# Substitutions in a nanobody designed against a pyruvate:ferredoxin oxidoreductase core domain

The target is a pyruvate:ferredoxin oxidoreductase core domain-containing protein from Thermoprotei.

Target sequence: MTGLTHDERGYPNLTKEASWKLVTRLVRKIRENARKIAQWDEMYIDDSKIIVIAYGSVSGSAKKAIRIAREKGIKVGLFRPRIAWPFPVWRIEELDSRNSIDAFIVVEVNMGQIYHVVKEYVKNAKVVHVPYAPGYLPEPEYILSHIEKSYSG

Starting nanobody, numbered sequentially along the chain: QVQLQESGGGLVQAGGSLRLSCTASGRISGIIAVGWFRQAPGKEREFVATVAWREDETDYADSVKGRFTISRDNAKNTVYLQMNSLKPEDTAVYYCAAARLNLYTGSEVKYYWGQGTQVTVSS

The two are predicted to dock like this:
Amino acid sequence: MTGLTHDERGYPNLTKEASWKLVTRLVRKIRENARKIAQWDEMYIDDSKIIVIAYGSVSGSAKKAIRIAREKGIKVGLFRPRIAWPFPVWRIEELDSRNSIDAFIVVEVNMGQIYHVVKEYVKNAKVVHVPYAPGYLPEPEYILSHIEKSYSG
Amino acid sequence: QVQLQESGGGLVQAGGSLRLSCTASGRISGIIAVGWFRQAPGKEREFVATVAWREDETDYADSVKGRFTISRDNAKNTVYLQMNSLKPEDTAVYYCAAARLNLYTGSEVKYYWGQGTQVTVSS
């Protein structure tokens, strides 16, 4: 049984905006509002060479890992979205454009939704995915190991 | 990847009803709308109906307004097309389609299609 998706085959004219007006309206709405509604926090970002991206309850583990790493002299900071959507890609692009960031470390539950967005928009730094299963938060030491690995290269 | 599976097609007499289902799986975060399109033999595919994935907004082709109703059950990741007062000209292969947007940037829409389900309306 072939597993071919329609993306591989393409259907001419099915993606025209005139034929699916709802999609056109929704895209415009999302684009116009994203900069207005995105919310995030930053910790130690100004002098960081490594940026940990963490959303939701795992941000506590990330903060502890970052504090320990900073005590060891590792220049790591936190980028913490307060809401998952919209994600402020413009800020990530700005940070990456500094050419001083070695890695973005995305600590995220299994599916890697934020990881894939970050990977798409980061051009200079490495992007590392640290996945975890639903209901099992990684310990700070696990996150710290990834910070140390990325910093010492 | 988004996979879409249609069901509910079949043969029905004019004036009758059918209910089509489309179940989405895979990377469904980022779907903003699901819709139904249809293609009769020798004709181009045409829009039938659509519903927003996270809102109650719907839209319908003029030829089906008042007869077809689209709805969704997000707990089951499923969209339904209730087709009433069917006419022979509704005979077609019906395709479910999903529009997926990178919600984090609002850029680049990708479209995903099911395999289609045959609806045949006899006179």
């Amino acid at each position: 049984m072939t597993g071919l998706t329609h993306d591989e085959r393409g259907y001419p004219n099915l993606t025209k905006e005139a034929s699916w007006k709802l999609v056109t309206r929704l895209v415009r709405k999302i684009r116009e509002n994203a900069r207005k509604i995105a919310q995030w926090d930053e910790m130690y970002i100004d002098d960081s060479k490594i940026i940990v991206i963490a959303y939701g309850s795992v941000s506590g583990s990330a903060k502890k890992a970052i504090r320990i790493a900073r005590e060891k002299g590792i220049k790591v900071g936190l980028f913490r979205p307060r809401i998952a959507w919209p994600f402020p890609v413009w800020r990530i692009e700005e940070l990456d454009s500094r050419n001083s960031i070695d890695a973005f470390i995305v600590v995220e539950v299994n599916m890697g939704q934020i990881y894939h967005v970050v990977k798409e928009y980061v051009k200079n730094a490495k992007v590392v995915h640290v996945p975890y299963a639903p209901g099992y938060l990684p310990e700070p030491e696990y996150i710290l190991s990834h910070i140390e690995k990325s910093y010492s290269g | 990847q988004v996979q879409l599976q249609e069901s509910g097609g079949g043969l029905v007499q004019a004036g009758g009803s059918l209910r089509l289902s489309c179940t989405a799986s895979g990377r469904i975060s980022g779907i903003i709308a699901v819709g139904w399109f249809r293609q009769a033999p020798g004709k181009e595919r045409e829009f039938v109906a659509t519903v927003a994935w996270r809102e109650d907004e719907t839209d319908y082709a003029d030829s089906v307004k008042g007869r077809f109703t689209i709805s969704r059950d997000n707990a089951k990741n499923t969209v339904y097309l209730q087709m009433n007062s069917l006419k022979p000209e509704d005979t077609a292969v019906y395709y479910c389609a999903a529009a997926r947007l990178n919600l984090y940037t609002g850029s680049e829409v990708k479209y995903y299609w099911g395999q289609g389900t045959q609806v045949t309306v006899s006179s």

All structures and binding outcomes here are computed predictions, not measurements.

1. In the nanobody, Val34 grazes the target's Trp20, while Thr50 hydrogen-bonds to Trp20 and rests against both it and Leu22. What do V34L and T50Y do together? Predicted affinity falls, and the starting design remains the incumbent, the best so far. The variant has no reliable modelled pose. Larger side chains may crowd Trp20 or cost its hydrogen bond, but either substitution could be responsible.

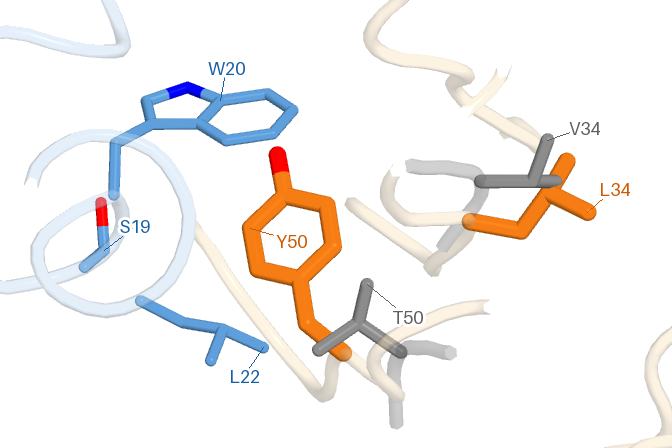
T50Y and V34L near the target's Ser19, Trp20 and Leu22, with old side chains gray, new ones orange and target residues blue. Throughout, dashed lines are the polar contacts of just the one model drawn; the text goes by what most predictions agree on, which may be fewer bonds.

2. The binder's Glu57 contacts the target's Leu22 and forms a salt bridge with Arg25, while its Ser107 hydrogen-bonds to the target's Tyr121. What follows from E57R and S107T? Predicted affinity holds about level, so the incumbent stays. Arg57 keeps Leu22 but puts a like charge beside Arg25. The pose shifts, with backbone hydrogen bonds from Thr107 to the target's Arg31 and from the binder's Tyr104 to the target's Phe87. These may offset the losses.

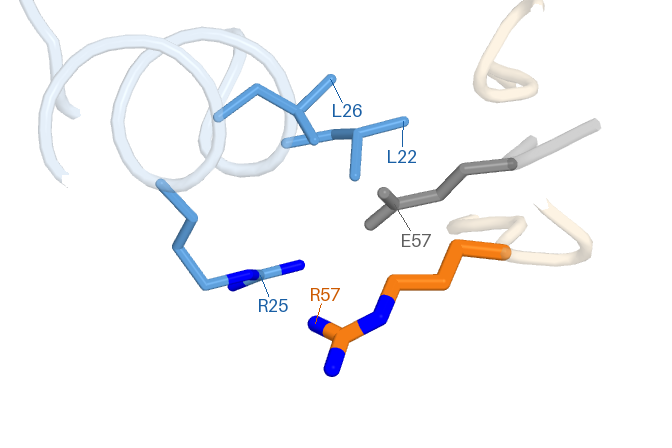
E57R beside the target's Leu22, Arg25 and Leu26.

3. Leu103, in the binder's CDR3 loop, brushes the target's Ile30. How does L103P fare with S107D, which replaces the serine bonded to the target's Tyr121? Predicted affinity hardly moves, and neither is kept. Pro103 makes no lasting contact. Asp107 retains the Tyr121 bond and adds a salt bridge and backbone hydrogen bond to the target's Arg31. Gains and losses may cancel.

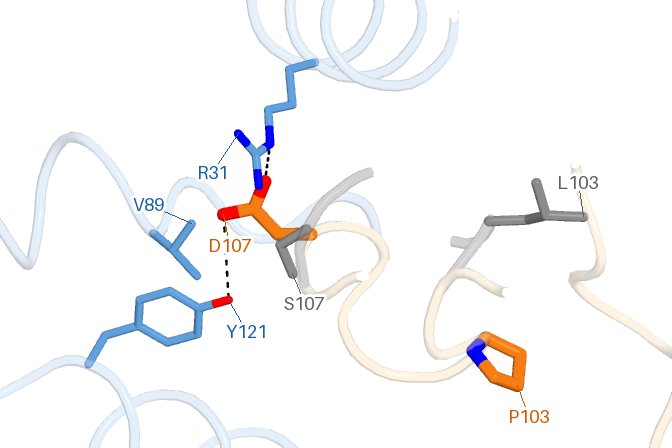
S107D and L103P, with the old binder overlaid on the new pose, and the target's Arg31, Val89 and Tyr121.

4. The binder's Ala33, in CDR1, and Tyr111, in CDR3, both lie against the target's Trp20. What happens with A33I and Y111L? Predicted affinity falls and the pair is dropped. No dependable pose emerges. Adding bulk at one contact while removing an aromatic ring at another plausibly spoils the fit around the tryptophan.

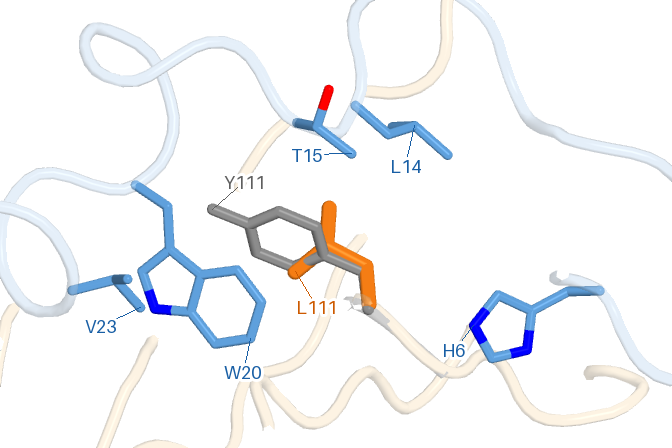
Y111L, overlaid on the earlier pose, near the target's Leu14, Trp20 and Val23.

5. A33Y replaces that same alanine on the target's Trp20, and L103V shortens the leucine grazing its Ile30. Which way does the prediction go? Affinity is predicted to fall, leaving the incumbent in place. The complex cannot be modelled with confidence. Since proline at 103 was tolerated in variant 3, crowding by Tyr33 is the likelier cause.

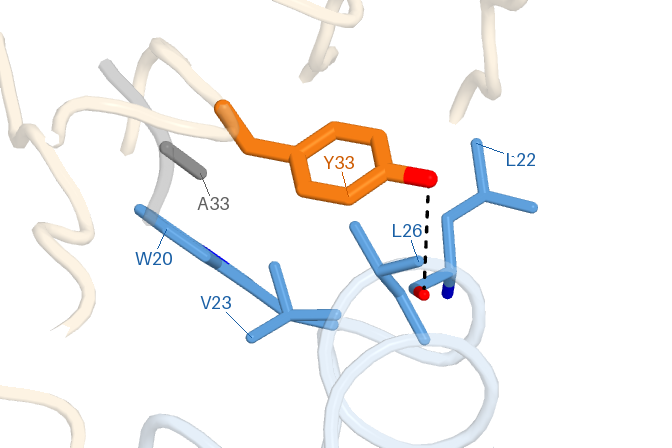
A33Y among the target's Trp20, Leu22, Val23 and Leu26.

6. The binder's Ala97 touches the target's Trp20, and its Glu108 sits near a like charge, the target's Glu120. What is the effect of A97I with E108S? Predicted affinity is essentially unchanged, and the incumbent stands. Ile97 still meets Trp20 and Ser108 hydrogen-bonds to Glu120, but the binder's framework Arg45 loses the target's Tyr11. That loss may offset any relief of repulsion.

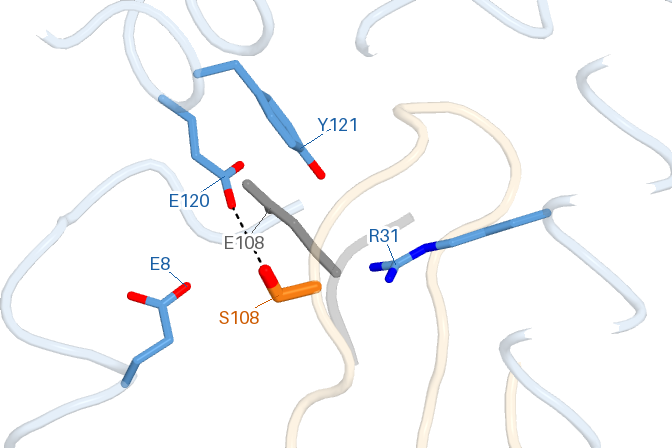
E108S, with the old binder overlaid on the new pose, near the target's Arg31, Glu120 and Tyr121.

7. In the binder's CDR2, Val51 skims the target's Leu22 and Glu55 forms a salt bridge with its Lys29. Do V51L and E55Q change anything? Predicted affinity stays about the same, so neither is adopted. Leu51 remains peripheral, Gln55 only brushes the target's Leu26, and the binder's Arg45 again leaves the target's Tyr11. The lost salt bridge seems to contribute little.

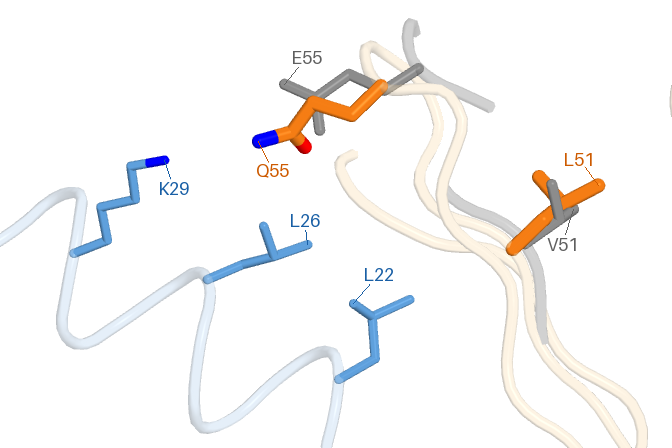
E55Q and V51L, with the old binder overlaid on the new pose, and the target's Leu22, Leu26 and Lys29.

8. A33W enlarges the alanine against the target's Trp20, while E108K reverses the charge near its Glu120. What results? Predicted affinity falls, and the variant is set aside without a credible pose. Lysine should complement Glu120, so suspicion rests on position 33, where isoleucine and tyrosine also accompanied falls.

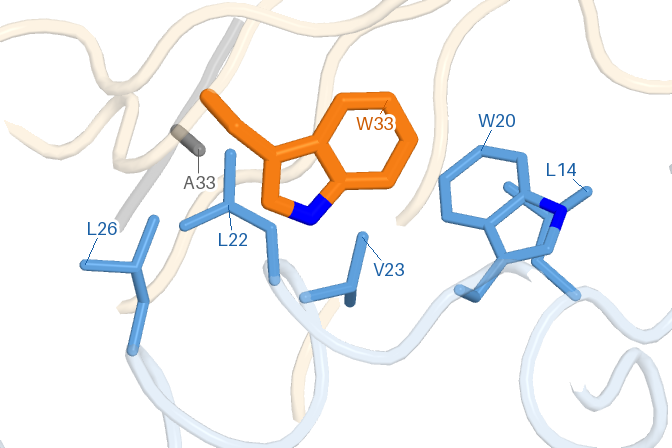
A33W near the target's Trp20, Leu22, Val23 and Leu26.

9. The binder's Ala52 lightly touches the target's Leu22 and Leu26, and its Tyr104 grazes the target's Trp85, Pro86 and Phe87. How do A52Y and Y104F compare with the incumbent? Predicted affinity falls, so both are discarded. The pose is too uncertain to supply contacts. A ring at 52 may not fit against the target's helix, though the lost hydroxyl at 104 could also matter.

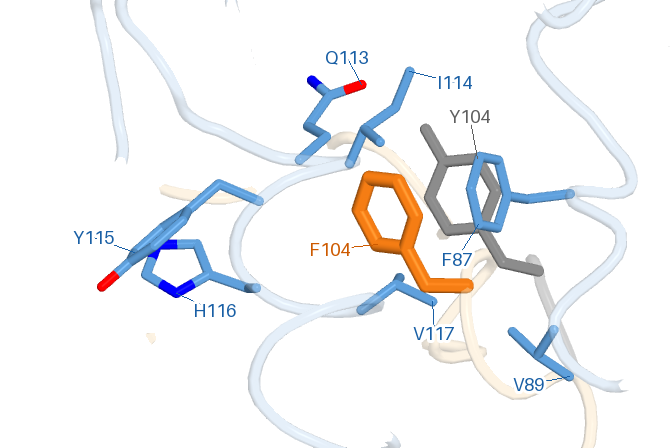
Y104F, overlaid on the earlier pose, near the target's Phe87, Val89, Gln113 and Val117.

10. The binder's Ala97 and Tyr111 both contact the target's Trp20. What comes of A97L with Y111V? A fall in predicted affinity leaves the incumbent unchanged, and no trustworthy pose is found. Isoleucine was accommodated at 97, which points toward the missing tyrosine ring, although leucine's different shape could contribute.

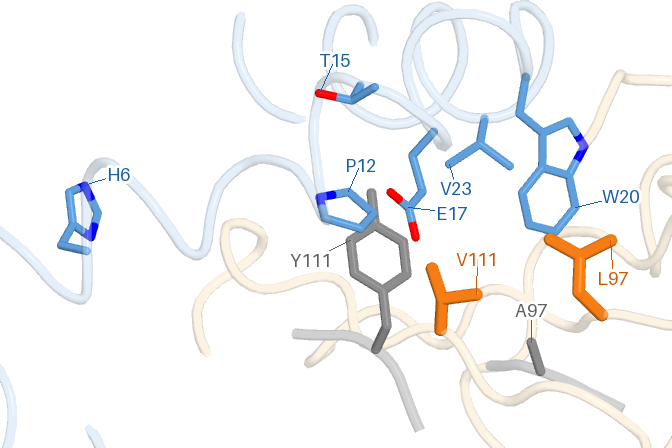
Y111V and A97L near the target's His6, Trp20 and Val23.

11. The binder's Leu103 just reaches the target's Ile30, and its Thr105 sits against the target's Val89. Where do L103F and T105K lead? Predicted affinity is little altered, and neither carries forward. Phe103 meets Ile30 more fully, while Lys105 gives up Val89 and only skims the target's Val117, Glu120 and Tyr121. One hydrophobic contact seems to be traded for another.

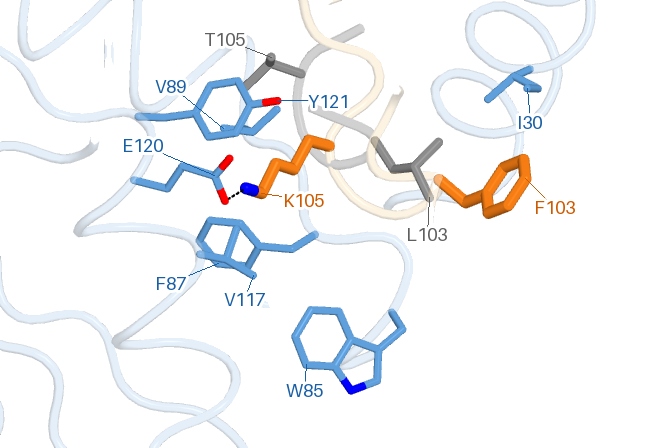
T105K and L103F with the target's Ile30, Val89, Glu120 and Tyr121.

12. A33I alters the alanine on the target's Trp20, now alongside S107W at the serine bonded to its Tyr121. How does this pairing do? Predicted affinity falls and the incumbent stays. With no convincing pose, Trp107 cannot be judged separately. Every enlargement of Ala33 has accompanied a fall, whatever its partner, suggesting little room there.

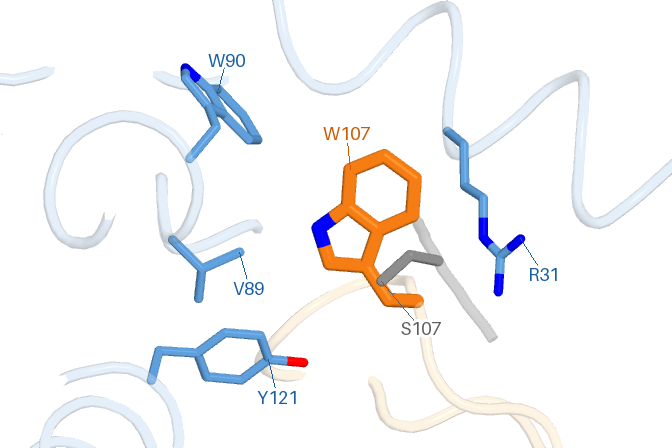
S107W near the target's Arg31, Val89, Trp90 and Tyr121.

13. A97L and Y111N replace two binder contacts with the target's Trp20, one with a polar side chain. What is the outcome? Again predicted affinity falls, the pose is unresolved, and nothing is kept. Leucine, valine and asparagine at 111 have all accompanied falls, consistent with a need for the ring, though each came with a second substitution beside Trp20.

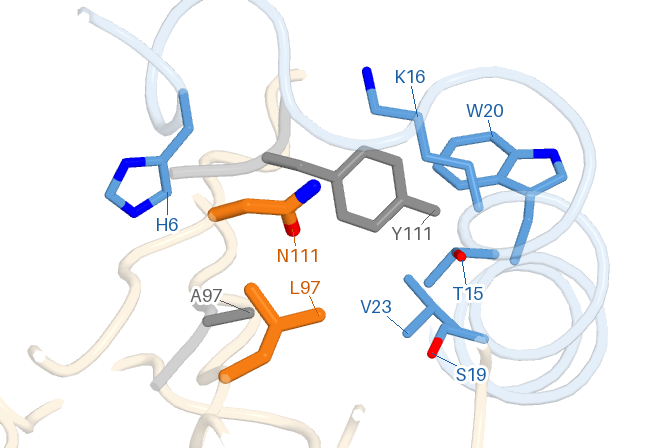
Y111N and A97L near the target's His6, Trp20 and Val23.

14. The binder's Tyr104 brushes the target's Trp85, Pro86 and Phe87, and its Ser107 bonds to the target's Tyr121. What do Y104R and S107R bring? Predicted affinity rises, and this variant becomes the incumbent. Arg104 lies against Trp85 and makes a backbone-to-backbone hydrogen bond with Phe87. Arg107 contacts the target's Val89 and Tyr121, forms a salt bridge with Glu93 and hydrogen-bonds through the backbone to Arg31. The binder's Val109 loses the target's Val23. Arginine's long stem and charged tip probably suit this mixed surface, though the two substitutions cannot be credited separately.

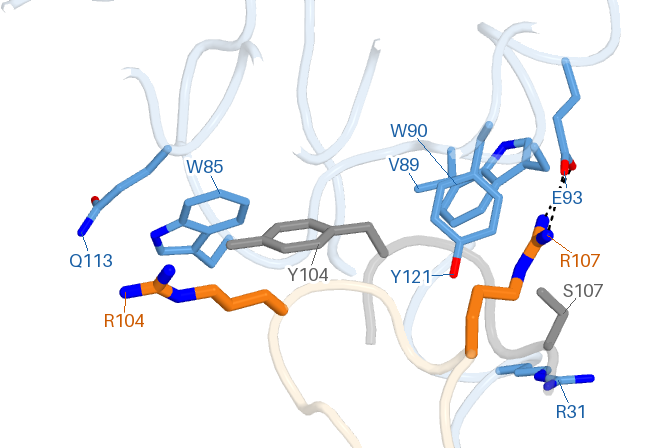
S107R and Y104R with the target's Arg31, Trp85, Val89, Glu93 and Tyr121.

15. In the new incumbent, Gly106 makes a backbone hydrogen bond to the target's Arg31, and Glu108 bonds to the target's Tyr121 while lying near its Glu120. What do G106A and E108D do? Predicted affinity rises sharply, and both are kept. Ala106 preserves the bond and adds nonpolar contact with Arg31, and the binder's Val109 gains the target's Val27. Asp108 keeps both the Tyr121 bond and the like-charge neighbour. Alanine may fill a gap and stiffen the loop, but the shorter acid could also help.

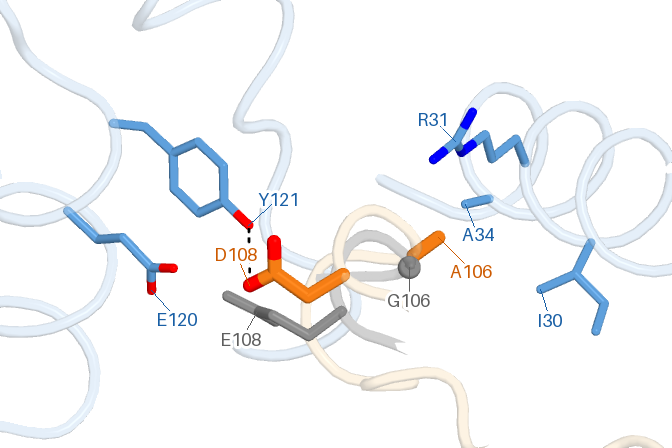
E108D and G106A near the target's Arg31, Ala34, Glu120 and Tyr121.

16. The incumbent's Arg100 has no persistent target contact, and its Leu101 touches the target's Ile30. What about R100K with L101I? Predicted affinity rises, and both carry forward. Ile101 reaches the target's Val27 as well as Ile30, so its branching may fit this helix face better. Lys100 has no lasting contact either, leaving any contribution from it unexplained.

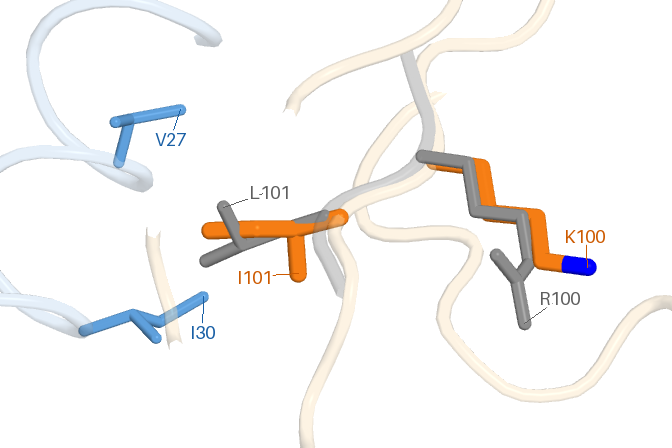
L101I and R100K with the target's Val27 and Ile30.

Variant 16 is the best overall, with a confidently modelled interface and predicted affinity far above the start. It carries R100K, L101I, Y104R, G106A, S107R and E108D, all in CDR3.

Final sequence: QVQLQESGGGLVQAGGSLRLSCTASGRISGIIAVGWFRQAPGKEREFVATVAWREDETDYADSVKGRFTISRDNAKNTVYLQMNSLKPEDTAVYYCAAAKINLRTARDVKYYWGQGTQVTVSS

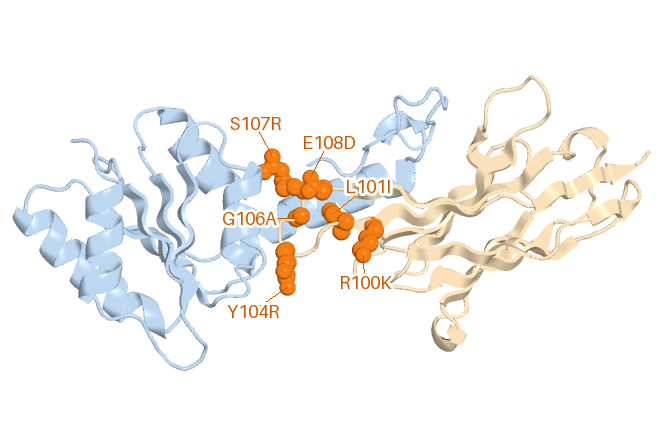
The final complex, with the target pale blue, the binder pale orange and side chains that differ from the start as orange spheres.

The predictions favor preserving the fit around the target's Trp20, using the binder's small Ala33 and Ala99, hydrogen-bonding Thr50, and aromatic Phe37 and Tyr111. Position 97 accepts alanine or isoleucine. The target's hydrophobic Leu26, Val27 and Ile30 are covered by branched side chains at binder positions 32, 101 and 109.

In CDR3, the models favor Arg104 against the target's Trp85, Thr105 on its Val89, Ala106 against its Arg31, Arg107 reaching its Glu93, and Asp108 bonded to its Tyr121. The binder's salt bridges from Glu55 and Glu57 appear more dispensable.

The predictions argue against enlarging Ala33 or removing the ring of Tyr111 and, less firmly, against bulk at binder positions 34, 50 and 52. Because every substitution came in a pair, each single-position preference remains an inference.